# Fitting a minibinder to prefoldin subunit 4

The binder covers a β-hairpin and parts of two flanking helices on prefoldin subunit 4 from Chloropicon. The hairpin offers exposed backbone edges and several aromatic side chains, while the helices add a mix of greasy and charged groups. All structures and outcomes here are computed, so each statement about binding is a prediction drawn from a modeled interface.

Target sequence: MPSAPNAPQVTKEDQDQINAFGRLNNHYHEIQGKIKAKKKYSEDLEDASNELMLADGDIVKYSYGFVFVHMSEDTAEEKLTAAQEEVDQDITALEGELQDIRKNMDGLKTTLYSKFGNTINLEEE

Starting binder, 91 residues: SRIIRRLIAAARAYLARLEAMQAQGIRPPARELRIEVNGPIRIDDLGDEDDYIIEPIGPAGYLPVIIENDDEFAAYIARARAFIAELERRQ

Computed backbone of the complex, before any changes:
Amino acid sequence: MPSAPNAPQVTKEDQDQINAFGRLNNHYHEIQGKIKAKKKYSEDLEDASNELMLADGDIVKYSYGFVFVHMSEDTAEEKLTAAQEEVDQDITALEGELQDIRKNMDGLKTTLYSKFGNTINLEEE
Amino acid sequence: SRIIRRLIAAARAYLARLEAMQAQGIRPPARELRIEVNGPIRIDDLGDEDDYIIEPIGPAGYLPVIIENDDEFAAYIARARAFIAELERRQ
Repeated sequence: MPSAPNAPQVTKEDQDQINAFGRLNNHYHEIQGKIKAKKKYSEDLEDASNELMLADGDIVKYSYGFVFVHMSEDTAEEKLTAAQEEVDQDITALEGELQDIRKNMDGLKTTLYSKFGNTINLEEE
Repeated sequence: SRIIRRLIAAARAYLARLEAMQAQGIRPPARELRIEVNGPIRIDDLGDEDDYIIEPIGPAGYLPVIIENDDEFAAYIARARAFIAELERRQ
């Protein structure tokens, strides 16, 4: 039918918003992947700290690739504690970023669906 | 950095052991390593200020993994070479 002359036209600004949603969606999934990797790292650090608490010697062997690095128990504890604090801060920051991305995506969804209804479909995969 | 050079030296000593075994046609048996701390401390976090003892992984004559054929042994040696190459890029 020729005659949806009253259908809203897609403006440059609308196109920019649709493109922005796509970029935010990609960024959202990227940040999710980083959080997952950081949480795995945090678990590995916790496991290493638990293993260190069970060690009986003053010197422990730290495995790194194809070598052992011998550390005092105190040095190993210091290194593991510092790494745990850093990764916890990283996770907190990434979770905040994810929340901000979610808010922006929801805002764009509301605006675009308000104008175009179900004539558009904003994918979130 | 000085820690990276020391890590390279130890890894090269290990690689030399592997290459010697390969040249002799030896595939040594696997032996589980006792890893007292198996953690993901990154090389950048080791620092030069601590007095570390650094040695090749595992005792001479054994591998920390099961190697069932020549191709698997070659792949394991290739992994050791790649590890050294990565350390050399950090210098």

In the starting model, a short binder strand pairs with one edge of the hairpin. A long binder loop follows the other edge and reaches the target's helices, and the binder's own two helices close around target Phe66 at the turn. Mutations always refer to the binder. Each mutant is compared with the baseline, the best design up to that point.

## The binder's strand and long loop

I53E is predicted to leave binding about the same. Ile53, on the binder's strand, shares a backbone hydrogen bond with target His70 and packs against it. Glutamate keeps both contacts and adds another hydrogen bond to the histidine. Backbone pairing may be what counts here, since either side chain supports it. The baseline keeps isoleucine.

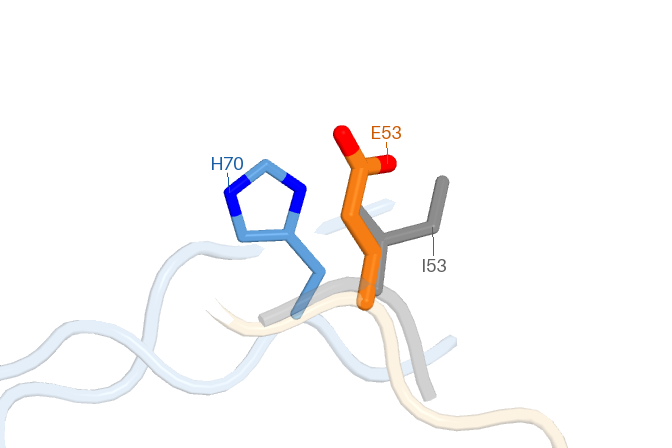
I53E beside target His70, with the old side chain in gray, the new one in orange and target residues in blue. Dashes in these pictures mark polar contacts in a single prediction; some don't hold up in repeat predictions, and the text doesn't count them.

I41L is predicted to strengthen binding. Both side chains reach from the long loop to target Tyr62, Lys79 and Leu80, and both keep a backbone hydrogen bond to Tyr62. Nearby, binder Val37 and Pro40 gain contact with target Ala48, and binder Gly39 pairs with the backbone of target Ser63. Leucine branches farther from the backbone than isoleucine, which may let the loop settle more closely. This mutant becomes the baseline.

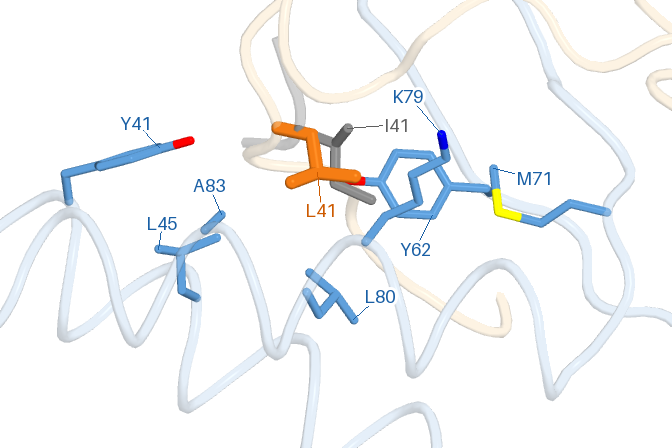
I41L among target Tyr62, Lys79, Leu80 and their neighbors.

With I43M, the binder is predicted to bind worse. Ile43 rests on target Tyr64, whereas methionine only grazes it. The loop also loses the Gly39 bond to target Ser63 and the packing of Pro40 on target Ala48 and Leu80. A flexible, unbranched side chain may support the loop less well, and isoleucine stays.

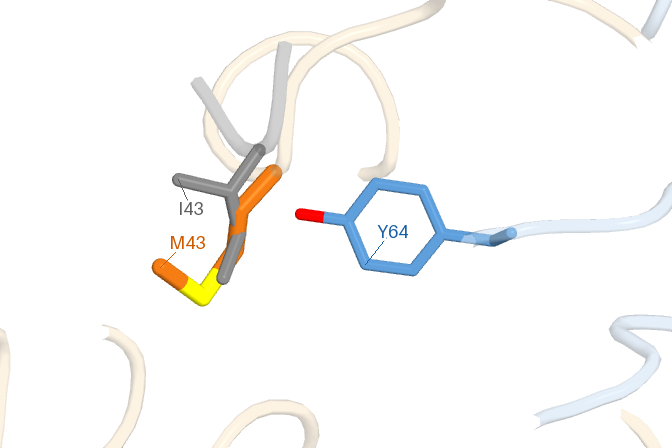
I43M next to target Tyr64.

## Around the hairpin and its flanking helices

L7Y+I54L is predicted to weaken binding greatly. In the baseline, Leu7 on the binder's first helix touches target Tyr64, and Ile54 on its strand covers target Val67 and Val69. The mutant yields no reliable bound arrangement, so its contacts cannot be read. Tyrosine might crowd the site, or leucine might suit the strand less well, but their effects cannot be separated. Neither is kept.

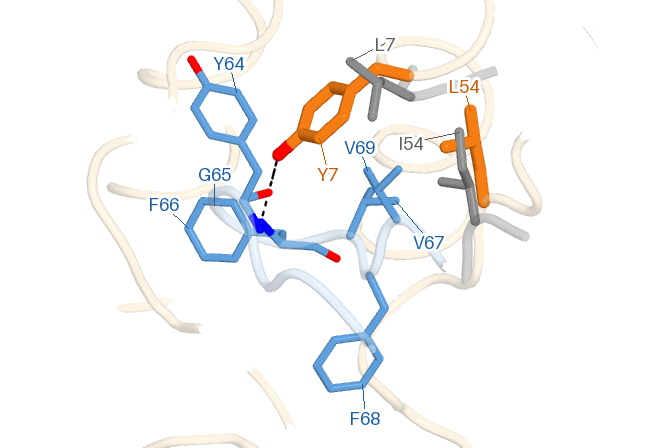
L7Y+I54L near target Tyr64, Val67 and Val69.

I35G+I57M is predicted to bind better. Loop residue Ile35 packs on target Phe68, and glycine trades that contact for a backbone hydrogen bond with target Lys61. Met57, just past the binder's strand, preserves isoleucine's backbone bond with target Phe66 and its packing on Phe66, Val67 and Phe68.

The loop's contacts shift as well. Binder Glu36 now lies against target Lys61 and Phe68, and binder Gly39 bonds to target Tyr62 in place of Ser63. Glycine's freedom may help the loop follow the hairpin's edge, although the gain belongs to the pair. Both mutations enter the baseline.

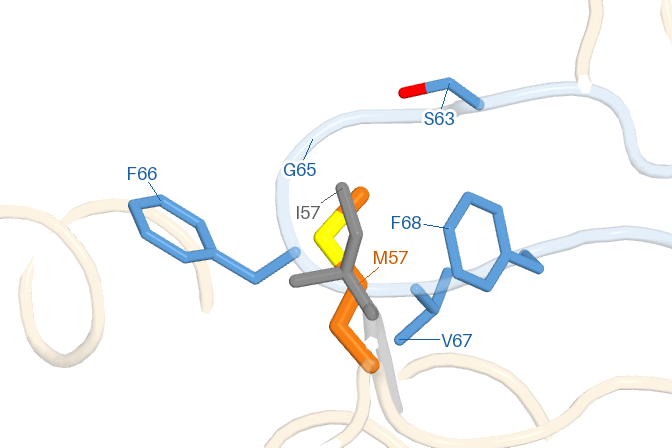
I57M alongside target Phe66, Val67 and Phe68.

P40N is predicted to weaken binding. The binder's proline sits against Tyr41, Asp44 and Leu45 on a target helix. Asparagine retains only the Asp44 contact, and its backbone bonds to target Tyr62 while binder Gly39 stops doing so. Proline probably serves both as a nonpolar surface and as a restraint on the loop, so it remains.

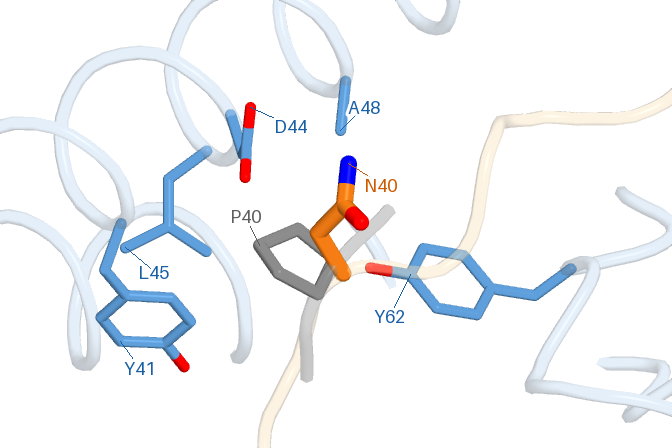
P40N facing target Tyr41, Asp44, Leu45 and Tyr62.

Predicted binding is also worse with Y52F, which removes a hydroxyl just before the binder's strand. Phenylalanine keeps tyrosine's contacts with target Val69 and Met71 and adds Thr75. Elsewhere, binder Asp45 exchanges a hydrogen bond to target Tyr41 for a backbone bond to target Lys79. Binder Glu49 loses its salt bridge to that lysine, and binder Gly39 its bond to target Tyr62. The hydroxyl may help organize this polar region indirectly. Tyrosine is retained.

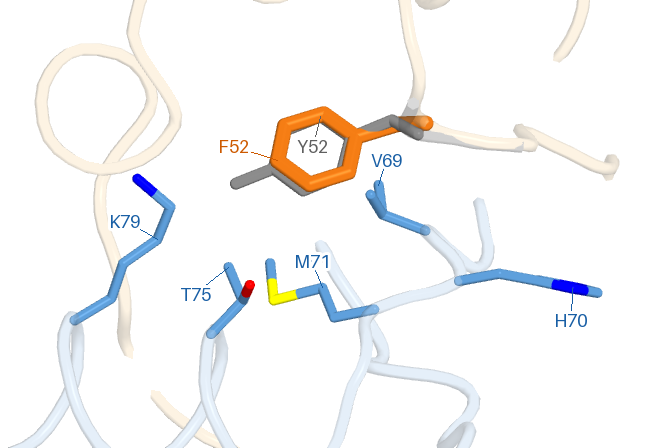
Y52F beside target Val69, Met71 and Thr75.

A80F makes no appreciable difference to predicted binding. On the binder's second helix, alanine and phenylalanine both touch target Phe66. With the larger ring, binder Tyr14 leaves Phe66, binder Ala10 leaves target Val67, and binder Leu7 moves from target Tyr64 to Val67, while the loop gains contacts with target Val60 and Lys61. The bulk seems to redistribute packing without a net benefit, and the baseline is unchanged.

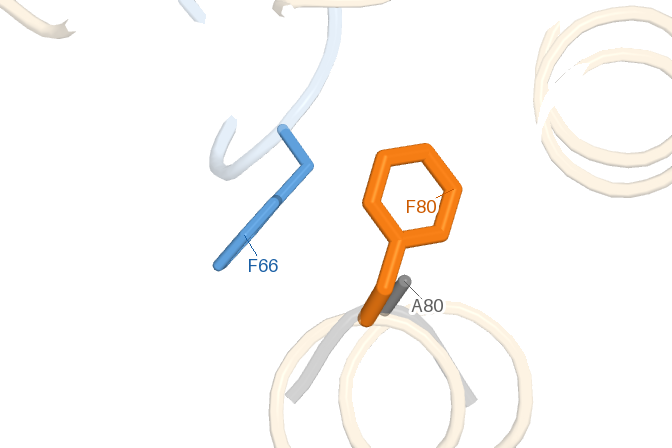
A80F at target Phe66, with the old binder overlaid on the new pose.

## The loop's contact patch and the hairpin turn

L41V is predicted to bind far worse. Binder Leu41 spans target Tyr62, Lys79 and Leu80, but valine reaches only Tyr62 and loses the backbone bond to it. Two polar links also disappear, from binder Asp45 to target Tyr41 and from binder Glu49 to target Lys79. Of the three side chains tried here, valine is the shortest, and it appears unable to bridge hairpin and helix. Leucine stays.

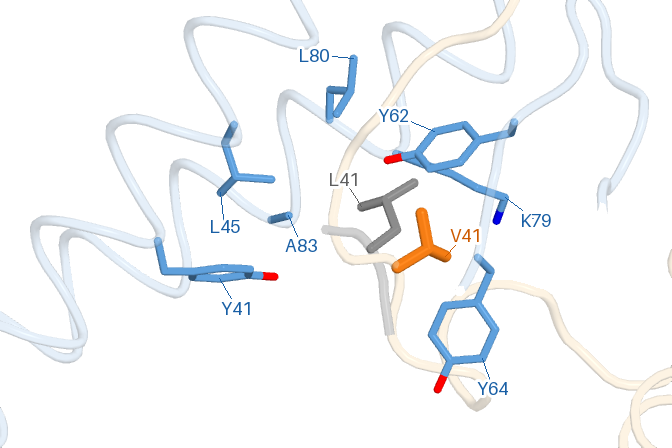
L41V among target Tyr62, Lys79, Leu80 and surrounding residues.

L7W is predicted to weaken binding sharply. Where leucine touches target Tyr64, tryptophan also reaches Val67 and Val69, yet binder Met57 loses its backbone bond with target Phe66. The large ring may wedge the binder away from the turn. Crowding would also fit the earlier tyrosine mutant, though that one carried a second mutation. The baseline keeps Leu7.

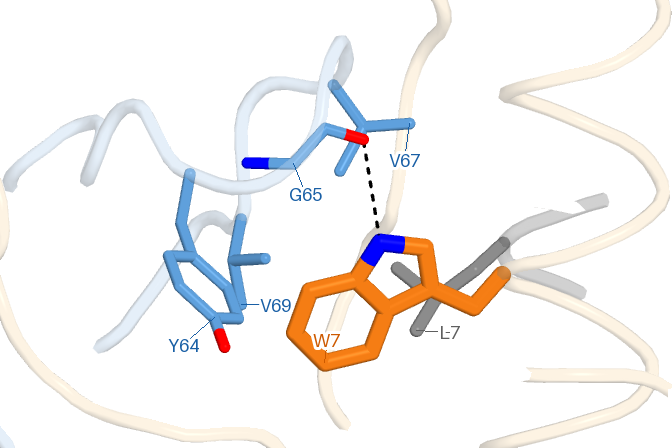
L7W against target Tyr64, Val67 and Val69.

D45Q is predicted to strengthen binding. Asp45 in the binder's loop hydrogen-bonds to target Tyr41 but places a negative charge near target Glu86. Neutral glutamine keeps the first bond and forms another with Glu86. Replacing repulsion with a hydrogen bond plausibly outweighs the accompanying losses, which include binder Ile43 packing on target Tyr64 and the salt bridge from binder Glu55 to target Lys61. The baseline now includes Gln45.

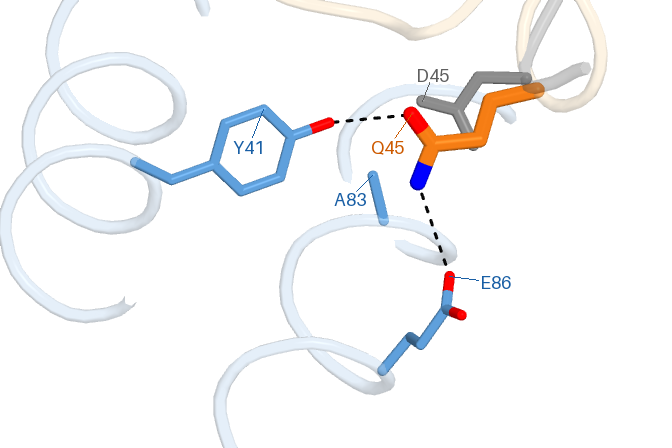
D45Q near target Tyr41, Ala83 and Glu86.

For Y76L, predicted binding is much worse. Tyr76 on the binder's second helix packs on target Phe66, as does the leucine. The loop, however, gains contacts with target Tyr64 and Tyr41 while losing its contacts with target Glu51 and the bond from Gly39 to target Tyr62. A broad aromatic ring at the turn may help set the position of the whole binder. The mutation is dropped.

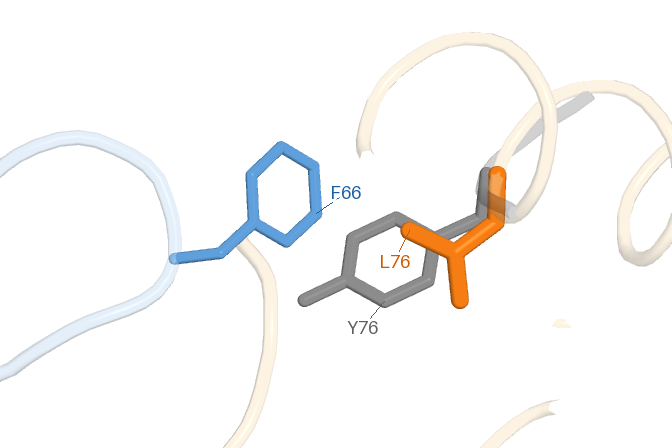
Y76L at target Phe66, with the old binder superimposed on the new pose.

I43M, now made on the baseline containing Gln45, is again predicted to bind worse. This time isoleucine has little contact with target Tyr64 and methionine packs against it, the reverse of the earlier case. Contact with Tyr64 therefore cannot explain both outcomes. A role for the branched side chain in shaping the loop would fit both, and Ile43 remains.

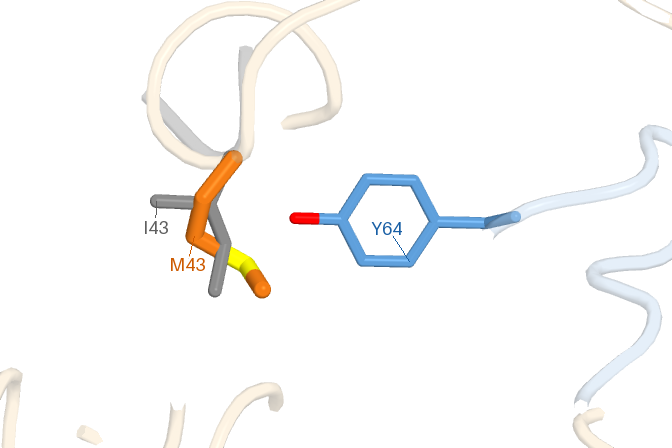
I43M and target Tyr64.

## The two edges of the hairpin

E36V is predicted to bind better. Glu36 in the binder's loop packs on target Lys61 and Phe68 and forms a salt bridge with the lysine. Valine gives up the bridge but keeps both packing contacts. An exposed salt bridge often contributes little, and valine's preference for an extended backbone and nonpolar neighbors may suit this edge better. Val36 joins the baseline.

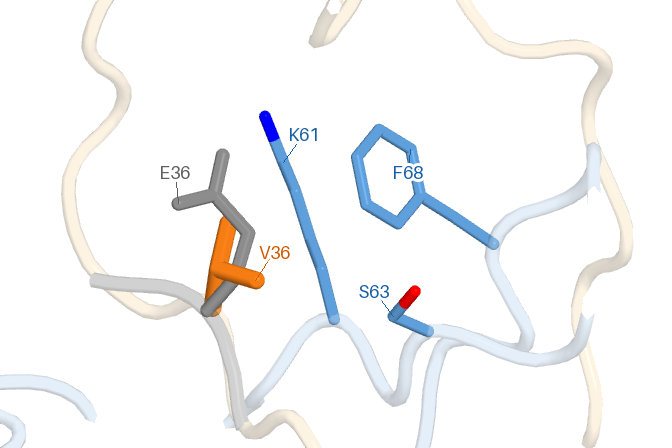
E36V beside target Lys61, Ser63 and Phe68.

G39A is predicted to weaken binding severely. The added methyl group touches target Tyr62, but glycine's backbone hydrogen bond to that residue is gone. Binder Gly35 also stops pairing with target Lys61, and binder Val37 leaves target Leu52. The loop probably needs either the close approach or the backbone angles that glycine allows, so Gly39 is kept.

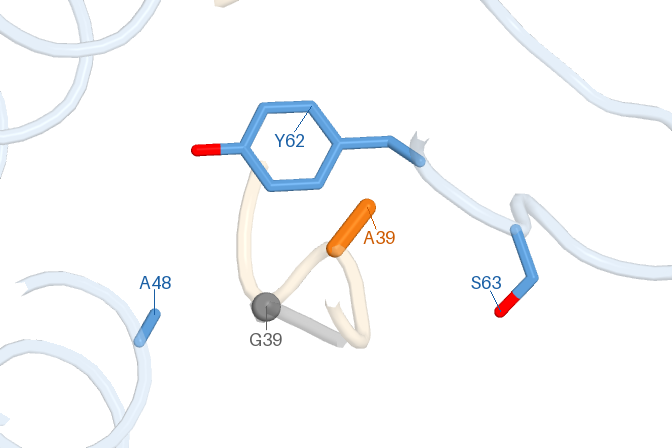
G39A near target Ala48, Tyr62 and Ser63.

The double mutant M57F+R79F is predicted to bind far worse. Binder Phe57 keeps the backbone bond with target Phe66 but packs only on Phe68, whereas methionine also covers Phe66 and Val67. On the binder's second helix, Arg79 lies against target Phe66, and its replacement finds no consistent partner. Binder Ile54 loses target Val69 too. Rigid rings may fit the turn less well than flexible chains, but either mutation could be responsible. Neither is carried forward.

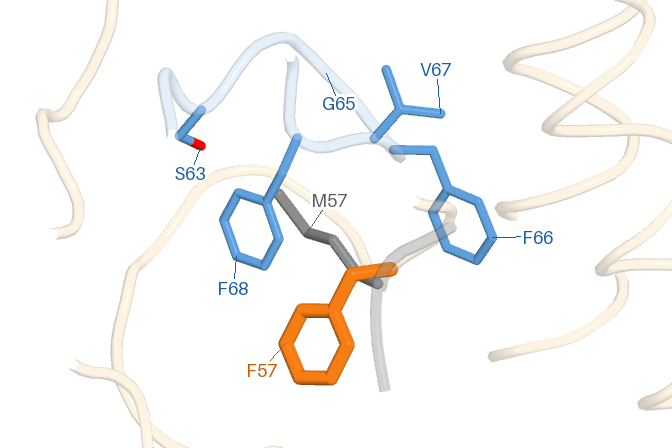
M57F alongside target Phe66, Val67 and Phe68.

With E55Q, predicted binding weakens greatly. On the binder's strand, both residues pair with the backbone of target Phe68, and both pack against and hydrogen-bond to target His70. These local contacts do not explain the drop. Elsewhere, binder Met57 loses its backbone bond with target Phe66, and binder Glu49 its packing on target Lys79. The negative charge may help position the strand, even though the baseline lacks the earlier salt bridge to target Lys61. Glutamate stays.

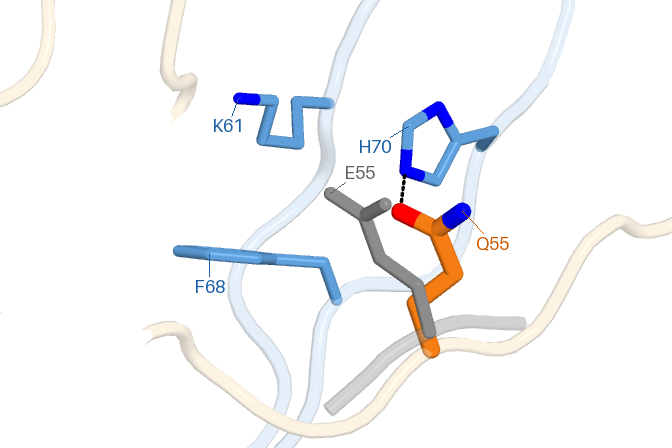
E55Q among target Lys61, Phe68 and His70.

## What this target wants from a binder

The best design carries I35G+E36V+I41L+D45Q+I57M. It has a confidently modeled interface and is predicted to bind far better than the starting binder.

Its sequence: SRIIRRLIAAARAYLARLEAMQAQGIRPPARELRGVVNGPLRIDQLGDEDDYIIEPMGPAGYLPVIIENDDEFAAYIARARAFIAELERRQ

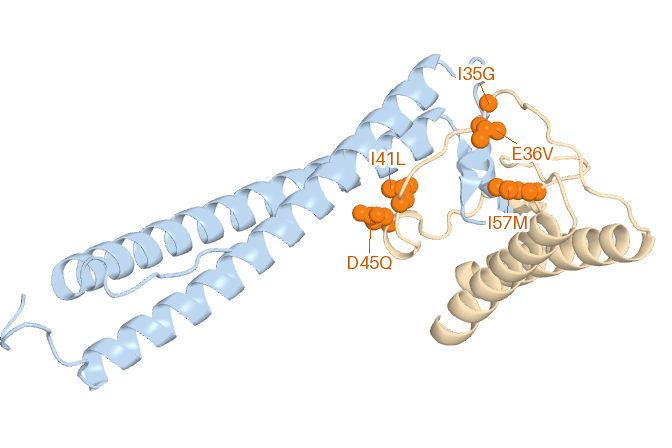
The whole final complex, with the target in pale blue, the binder in pale orange and side chains that differ from the start as orange spheres.

The predictions favor backbone pairing along both edges of the hairpin. On one side, binder Gly35 and Val37 pair with target Lys61 and Ser63, with nonpolar Val36 between them. On the other, binder Ile53, Glu55 and Met57 pair with target His70, Phe68 and Phe66. Binder position 53 tolerates glutamate, while position 55 favors it over glutamine. Gly35 and Met57 are supported only as a pair.

In the binder's loop, the models favor glycine at 39, proline at 40, isoleucine at 43 and tyrosine at 52. Leucine at 41 links target Tyr62 to Lys79 and Leu80, and a neutral hydrogen-bonding side chain at 45 suits target Glu86. At the turn, they favor aromatic binder Tyr76 against target Phe66 and modestly sized binder Leu7 against target Tyr64.

They disfavor large rings at binder position 7, shortening position 41, adding a side chain at 39 and placing an acid at 45. Extra contacts at the mutated residue are a poor guide on their own, because several mutants gain one and are still predicted to bind worse, often with hydrogen bonds lost elsewhere.